# A nanobody against a lasso peptide biosynthesis B2 protein

Target, the *Rhodococcus* B2 protein (possibly one domain of it): MTTALGLERSEIAVGFPRMVTVRVAVAVARFLAACKPVQIERTLGILARGAKPASAQHATRIRKEVVAVSSRCAGQYCLQRAIAVVLLSRIEGVWPDWCAGARIDPFMAHSWIEVDGAPVGEVFTNGFYAKMITVTARKEQG

Starting nanobody: DVQLVESGGGLVQPGGSLRLSCAASESFFSNWFVAWYRQGPGEQRELVAVITYRGATRYADSVKGRFTISRDNAKNMVYLLMSNLRPEDTAVYYCNRGSSGPWGQGTQVTVSS

Folding the sequences together gives this model.
């Protein structure tokens, strides 16, 4: 099972007003994903301030909405997908952990979101990637 | 295609040390990960070490404890400090932002017994 193929299906219905909001977030995420990593991390860190932790249920729904409106959110687009999810979450006052990491053998890099230390909507479990970057809503950021 | 410039290779005795350098353009620095690879004669290119833009590192098991990857953001440089070198470390060393090309010419490290 690989969500990394960019062929994730989402059966969630996204109504017209929500579809516009989600598509705008996906578009903003596309531009952010093209920025330097320091700029992305700084921007997301600023946005995470003041947000409440997201629930797994909420984060799952947001991720399904992003996949439903954007077929590009996989592979390199995993960065765009993860950014879009946290942007939408912030609009609703919450923030899941935004993560990026790698594994060495074979070398693979990925970006995803976590709630309570668990990846959301991914086919892998904790430890598959060495988590190297995290943006969290907690005040003491690493 | 922007190529990275590797340097710092040479001939060294077993147990010796070398510091390899990778000069990176601004576009190279926009990558989340920078890695050193090596390729011995007749062998497949293998990953040696990875560093993130914030300095988190990972190493291949064969070099843990002997090699250190680092970066200097002010100079746009990535380094590989190789210590306690062994003949089996003989290879052409490359830096890259992933596992695919384009590859530079690399820098030769030869550890002669």
């Amino acid at each position: 099972m690989t969500t990394a193929l960019g062929l994730e299906r989402s059966e969630i219905a996204v109504g017209f007003p929500r579809m516009v909001t989600v598509r705008v977030a996906v578009a903003v995420a596309r531009f952010l994903a093209a920025c330097k990593p320091v700029q992305i991390e700084r921007t997301l860190g600023i946005l995470a301030r003041g947000a409440k932790p997201a629930s797994a249920q909420h984060a799952t729904r947001i991720r399904k909405e992003v996949v439903a409106v954007s077929s590009r959110c996989a592979g390199q687009y995993c960065l765009q997908r993860a950014i879009a999810v946290v942007l939408l979450s912030r609009i609703e006052g919450v923030w899941p952990d935004w993560c990026a990491g790698a594994r060495i053998d074979p070398f693979m890099a990925h970006s995803w979101i976590e709630v309570d230390g668990a990846p959301v909507g991914e086919v892998f479990t904790n430890g598959f990637y060495a988590k190297m970057i995290t943006v969290t809503a907690r005040k003491e950021q690493g | 295609d922007v190529q990275l410039v590797e340097s710092g290779g040479g001939l060294v005795q077993p147990g010796g040390s070398l510091r390899l350098s990778c000069a990176a353009s601004e576009s190279f620095f926009s990558n989340w990960f920078v890695a050193w690879y090596r390729q011995g004669p007749g062998e497949q290119r293998e990953l040696v070490a990875v560093i993130t833009y914030r300095g988190a590192t990972r190493y291949a098991d064969s070099v843990k404890g002997r090699f250190t990857i680092s970066r200097d953001n002010a100079k746009n440089m990535v380094y590989l400090l190789m210590s306690n070198l062994r003949p089996e470390d003989t290879a052409v060393y490359y830096c890259n932002r992933g596992s695919s090309g384009p590859w530079g010419q690399g820098t030769q490290v030869t550890v002669s017994s």

The binder's W32 and Y53 lay against a helical patch around target P37, and its R54 formed a salt bridge with target E41. Binder F33, L47 and CDR2 covered neighbouring strands and loops bearing A102, I104, F107 and M132. Residues are numbered sequentially along each chain, not by an antibody scheme.

All structures and binding outcomes here were computed, and none was measured in an assay. Each mutant was made from the reference, the best design up to that point, and compared with it. Mutations always refer to the binder.

## G98P

G98, in CDR3, only grazed target F107. G98P gave a better predicted binder and became the reference. Proline packed against F107, and binder V50 reached I104, although binder F33 lost G101 and M132. The proline ring probably supplied a nonpolar surface while stiffening the loop.

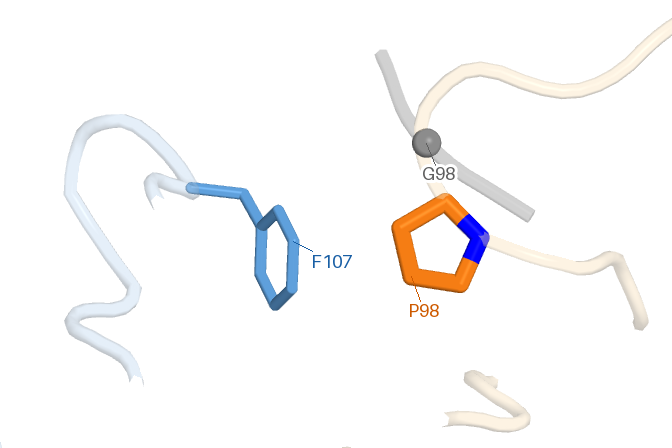
G98P beside target F107, with the old side chain gray, the new one orange and target residues blue. In every panel, a dashed line is a polar contact in that particular model; the description keeps to bonds found in a majority of the models.

## F29I+Y53W+P98A

F29 had no steady contact, Y53 lay against target P37, V38, E41 and I133, and P98 met F107. It seemed from the prediction that these mutations lowered affinity, and they were dropped. Tryptophan kept tyrosine's hydrogen bond to E41 but lost I133, while binder W32 lost L79. A98 still met F107, and I29 remained idle. The larger ring may have fitted poorly, though losing proline could also have mattered.

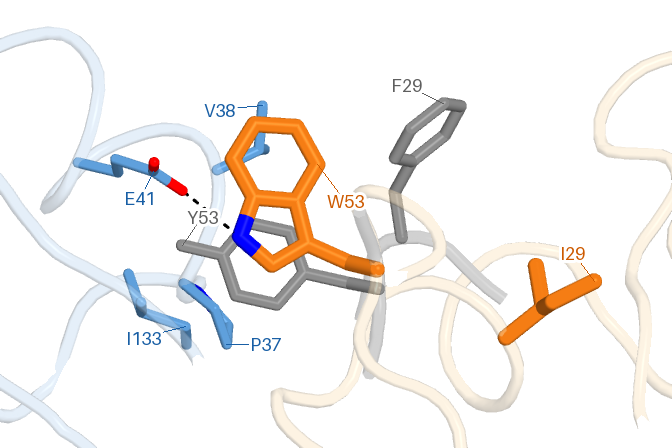
Y53W and F29I, with target P37, V38, E41 and I133.

## Y53F+R54N

In CDR2, Y53 hydrogen-bonded to target E41 and R54 formed a salt bridge with it. Compared with the reference, Y53F+R54N produced far tighter predicted binding, and both were kept. Phenylalanine preserved the ring's packing, asparagine took up a hydrogen bond to E41, and binder T52 gained I133. The salt bridge was apparently dispensable, perhaps because ordering and desolvating a long arginine offsets its attraction.

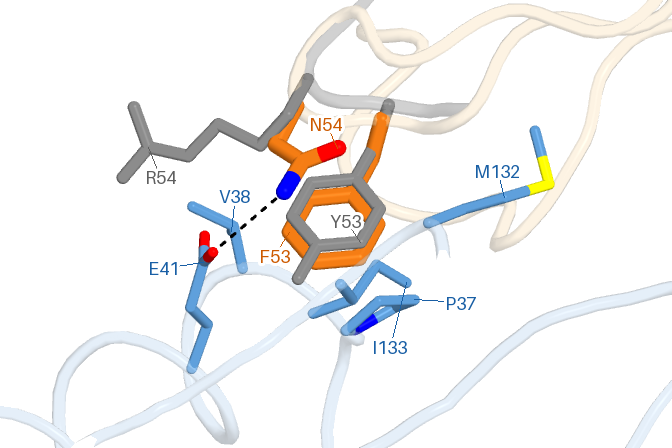
Y53F and R54N, with target P37, V38, E41, M132 and I133.

## V50S+F53M+N54K

V50 touched target I104, F53 covered the P37 patch, and N54 bonded to E41. This mutant was a far worse binder in the model and was discarded. No reliable pose emerged, so contacts could not explain the loss. Removing both a nonpolar valine and a rigid ring was a plausible cause.

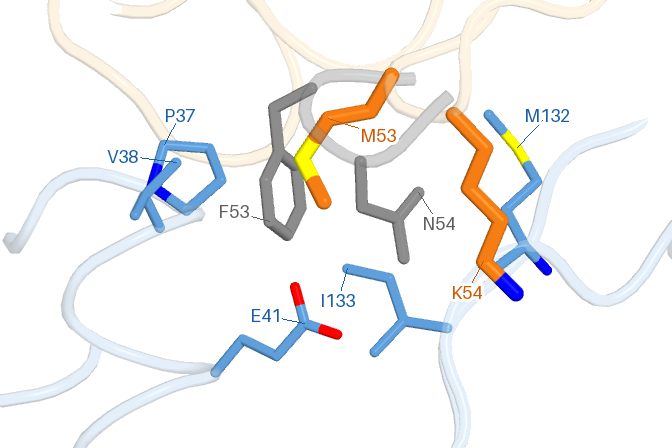
F53M and N54K, with target P37, V38, E41, M132 and I133.

## T57A+R58I

T57 brushed target M132, while R58 lay across I104, A130 and M132. The pair appeared to raise predicted affinity and joined the reference. Isoleucine kept I104 and M132 and traded A130 for A102 and R103, whereas A57 stayed peripheral. A compact, uncharged side chain probably suited this largely nonpolar surface beside a target arginine, although neither mutation was tried alone.

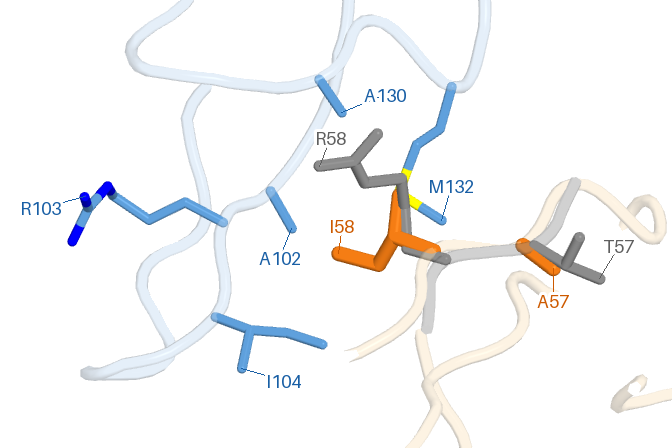
R58I and T57A, with target A102, R103, I104, A130 and M132.

## F29A+V34M

Neither of these CDR1 residues touched the target steadily. The mutant produced roughly equivalent computed binding, and the reference stood. A29 just reached target K36 and P37, and M34 made no lasting contact, consistent with neither position contributing much.

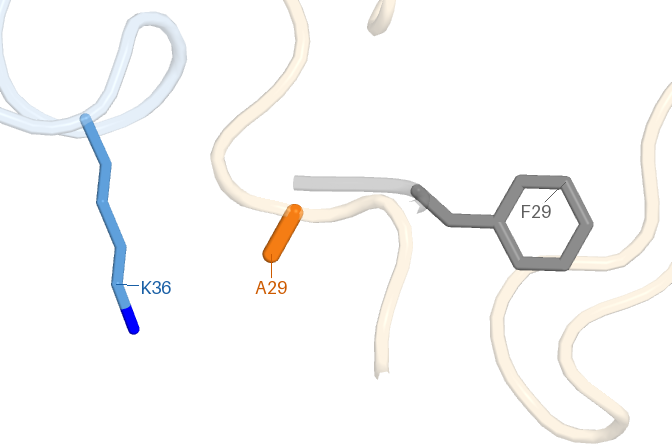
F29A near target K36, with the old binder laid onto the new pose.

## N54S+A56S+I58N

N54 bonded to target E41, A56 rested on M132, and I58 spanned A102 to I104 and M132. The result was a worse predicted binder, which was set aside. S56 and N58 hydrogen-bonded to the backbone of M132 and A102, respectively, but S54 lost the bond to E41 and binder V50 lost F107. The new bonds probably did not repay those losses and the cost of stripping water from polar groups.

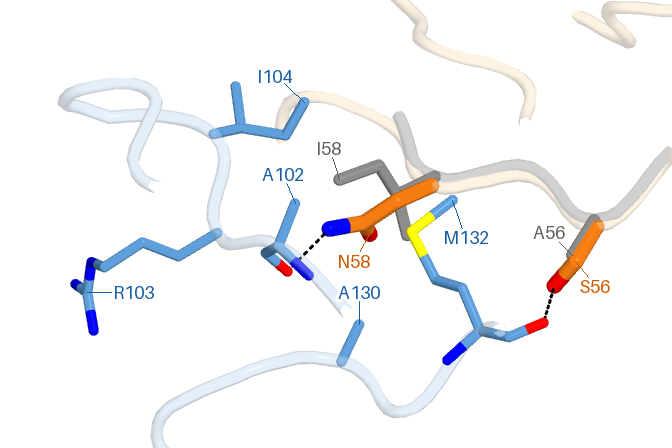
I58N and A56S, with target A102, R103, I104, A130 and M132.

## F29A+F33Y+S99N

F29 was idle, F33 packed against target A102, F107 and A109, and S99 skimmed F107. These mutations seemed to leave predicted affinity where it was, and were not retained. Tyrosine kept the packing and added a hydrogen bond to the G101 backbone, while A29 and N99 remained marginal. The site apparently had room for a hydroxyl.

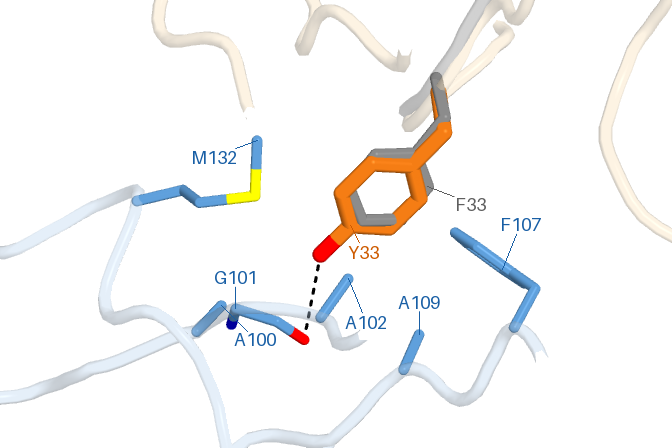
F33Y, with target A100, G101, A102, F107, A109 and M132.

## S30K+F33W

S30 touched target K36, and F33 sat among A102, F107 and A109. Against the reference, the pair produced far looser modelled binding and was rejected. K30 made no steady contact, and W33 met G101, M132 and I133 instead of phenylalanine's partners. Binder W32 lost I40, L79 and I133, and binder D61 approached the like-charged target D105. The bulky indole may have disturbed the seating of CDR1.

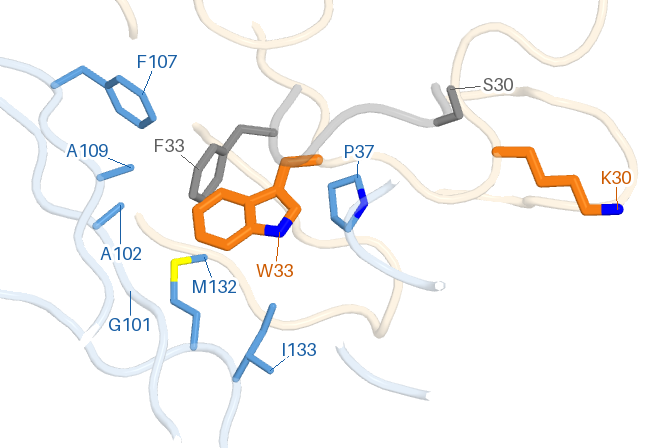
F33W and S30K, with target P37, G101, A102, F107, A109, M132 and I133.

## F53Y+A56T+Y59D

F53 covered the target's P37 patch, A56 met M132, and Y59 grazed I104. The prediction was essentially no change in binding, so the reference remained. Y53 bonded to E41 and T56 to the M132 backbone, but N54 lost its bond to E41 and binder W32 lost I40. Gains and losses may have cancelled. Tyrosine's tolerance here hinted that R54N had mattered more than Y53F earlier.

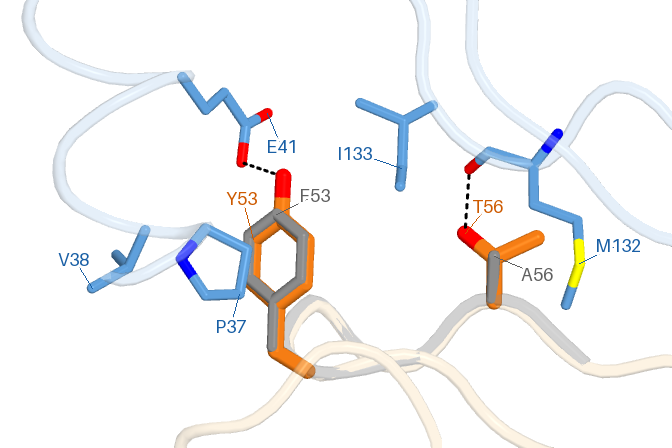
F53Y and A56T, with target P37, V38, E41, M132 and I133.

## F33Y

F33, seated against target A102, F107 and A109, was now mutated alone. F33Y appeared to leave computed affinity about the same and was not adopted. The hydroxyl again bonded to the G101 backbone, and the side chain also touched M132. The bond probably only replaced those that both partners would make with water.

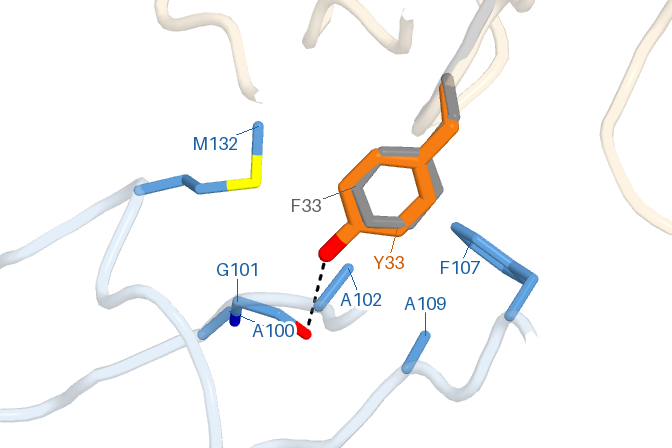
F33Y alone, with target A100, G101, A102, F107, A109 and M132.

## S30G+I58F

S30 contacted target K36, and I58 contacted A102, R103, I104 and M132. This mutant produced far looser predicted binding than the reference and was dropped. The pose shifted, leaving F58 with only M132 and G30 grazing P37. Binder L47 lost F107, and V50 lost I104. A rigid ring probably could not fit where isoleucine had, although glycine may also have loosened CDR1.

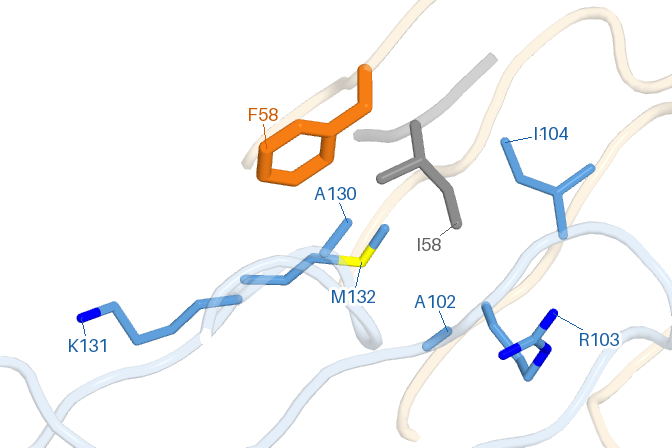
I58F, with target A102, R103, I104, A130, K131 and M132.

## F29A+S30K+T52A

F29 lacked steady contacts, S30 met target K36, and T52 rested on M132. The combination made a better predicted binder and became the reference. A29 took over the K36 contact, while K30 and A52 touched the target only lightly. Binder F33 gained M132, and N54 switched its hydrogen bond from E41 to the M132 backbone. A smaller residue 52 may have let its neighbours settle closer, but no mutant isolated it.

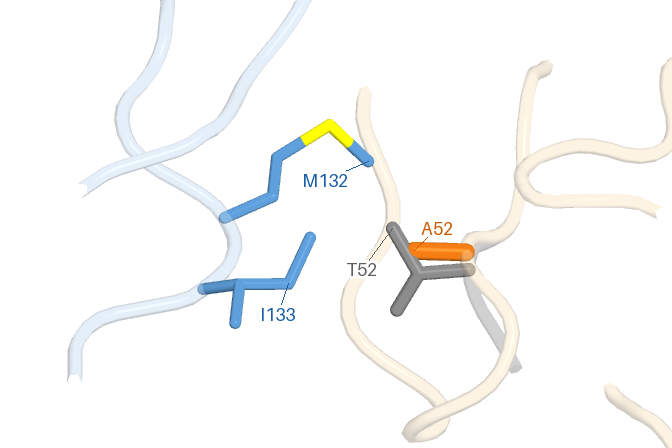
T52A, with target M132 and I133.

## F33H+F53R

F33 lay against target A102, F107, A109 and M132, and F53 against P37, V38, E41 and I133. The calculation suggested that this pair left affinity far lower, and it was discarded. With no dependable pose, new contacts could not be assigned. Polar or charged replacements probably suited these largely nonpolar patches poorly, even with E41 near the arginine.

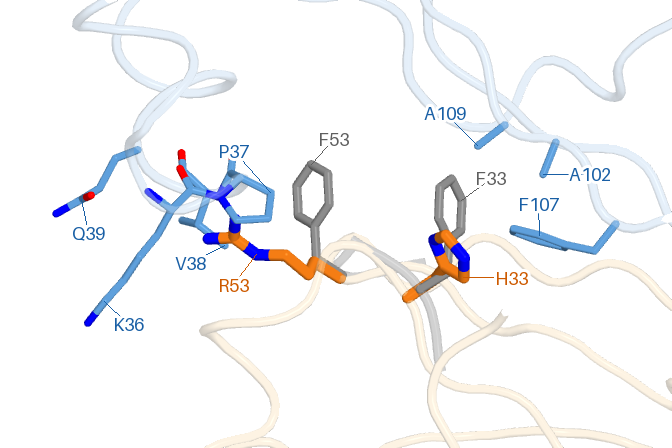
F33H and F53R laid onto the earlier design's pose, with target K36, P37, V38, Q39, A102, F107 and A109.

## A52G+A57G+Y59W

All three touched the target lightly: A52 at M132 and I133, A57 at M132, and Y59 at I104. The mutant produced looser modelled binding, and the reference was retained. The new residues stayed peripheral, and binder W32 lost I133. These small contact changes explained little, though two glycines could have made CDR2 too flexible.

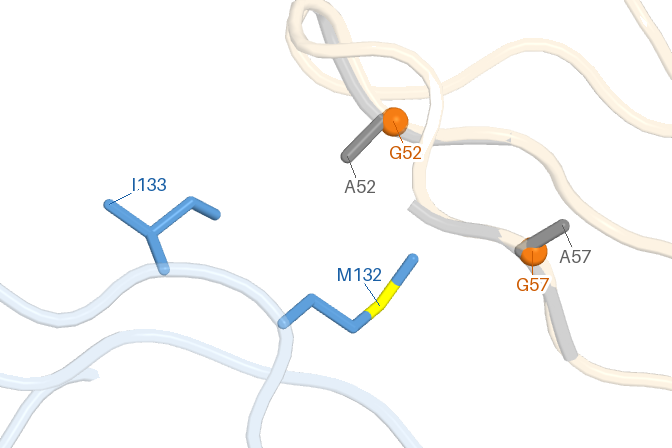
A52G and A57G, with target M132 and I133.

## V50S+F53P

V50 packed against target I104 and F107, and F53 covered the P37 patch. This was a far worse predicted binder and was not kept. Serine merely brushed F107 and M132, proline scarcely reached P37 and V38, and binder A29 lost K36. Both mutations removed nonpolar packing, the likely cause, and proline may also have distorted CDR2.

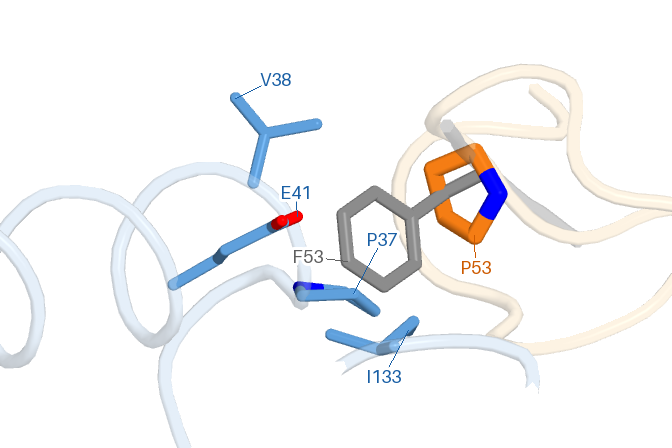
F53P, with target P37, V38, E41 and I133.

## The final design

The best design carried F29A+S30K+T52A+Y53F+R54N+T57A+R58I+G98P. It was predicted to bind far better than the starting nanobody, with a confidently modelled interface.

Final sequence: DVQLVESGGGLVQPGGSLRLSCAASESFAKNWFVAWYRQGPGEQRELVAVIAFNGAAIYADSVKGRFTISRDNAKNMVYLLMSNLRPEDTAVYYCNRPSSGPWGQGTQVTVSS

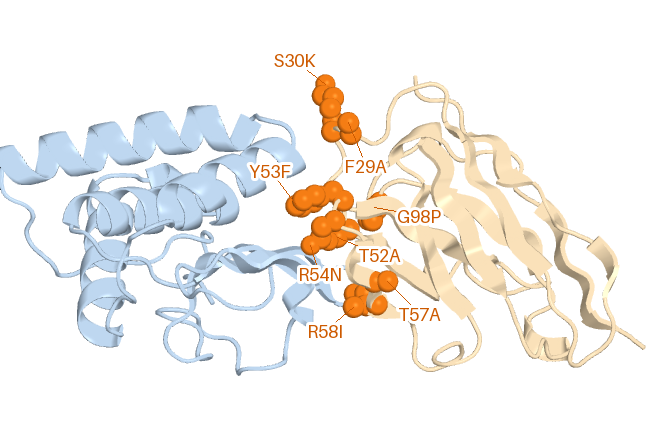
The whole final complex, with the target pale blue, the binder pale orange and side chains that differ from the start as orange spheres.

## What the target wants from a binder

The predictions favored close nonpolar packing on two patches. On the helical side, binder W32, which was never varied, covered target P37, L79, W98 and I133, and F53 covered P37, V38, E41 and I133. On the strands and loops, binder F33, L47, V50, I58 and P98 surrounded target A102, I104 and F107.

Positions 33 and 53 did best with phenylalanine or tyrosine, 50 with valine, 58 with isoleucine and 98 with proline. Near target M132, the favored combination was alanine at 52, 56 and 57 with a neutral, hydrogen-bonding asparagine at 54.

The predictions argued against tryptophan at 33 or 53, histidine at 33, a nonaromatic residue at 53, serine at 50, phenylalanine or asparagine at 58, and added glycines in CDR2, though all were tried only alongside other mutations. Extra hydrogen bonds brought no dependable predicted gain, and a salt bridge to target E41 was not needed.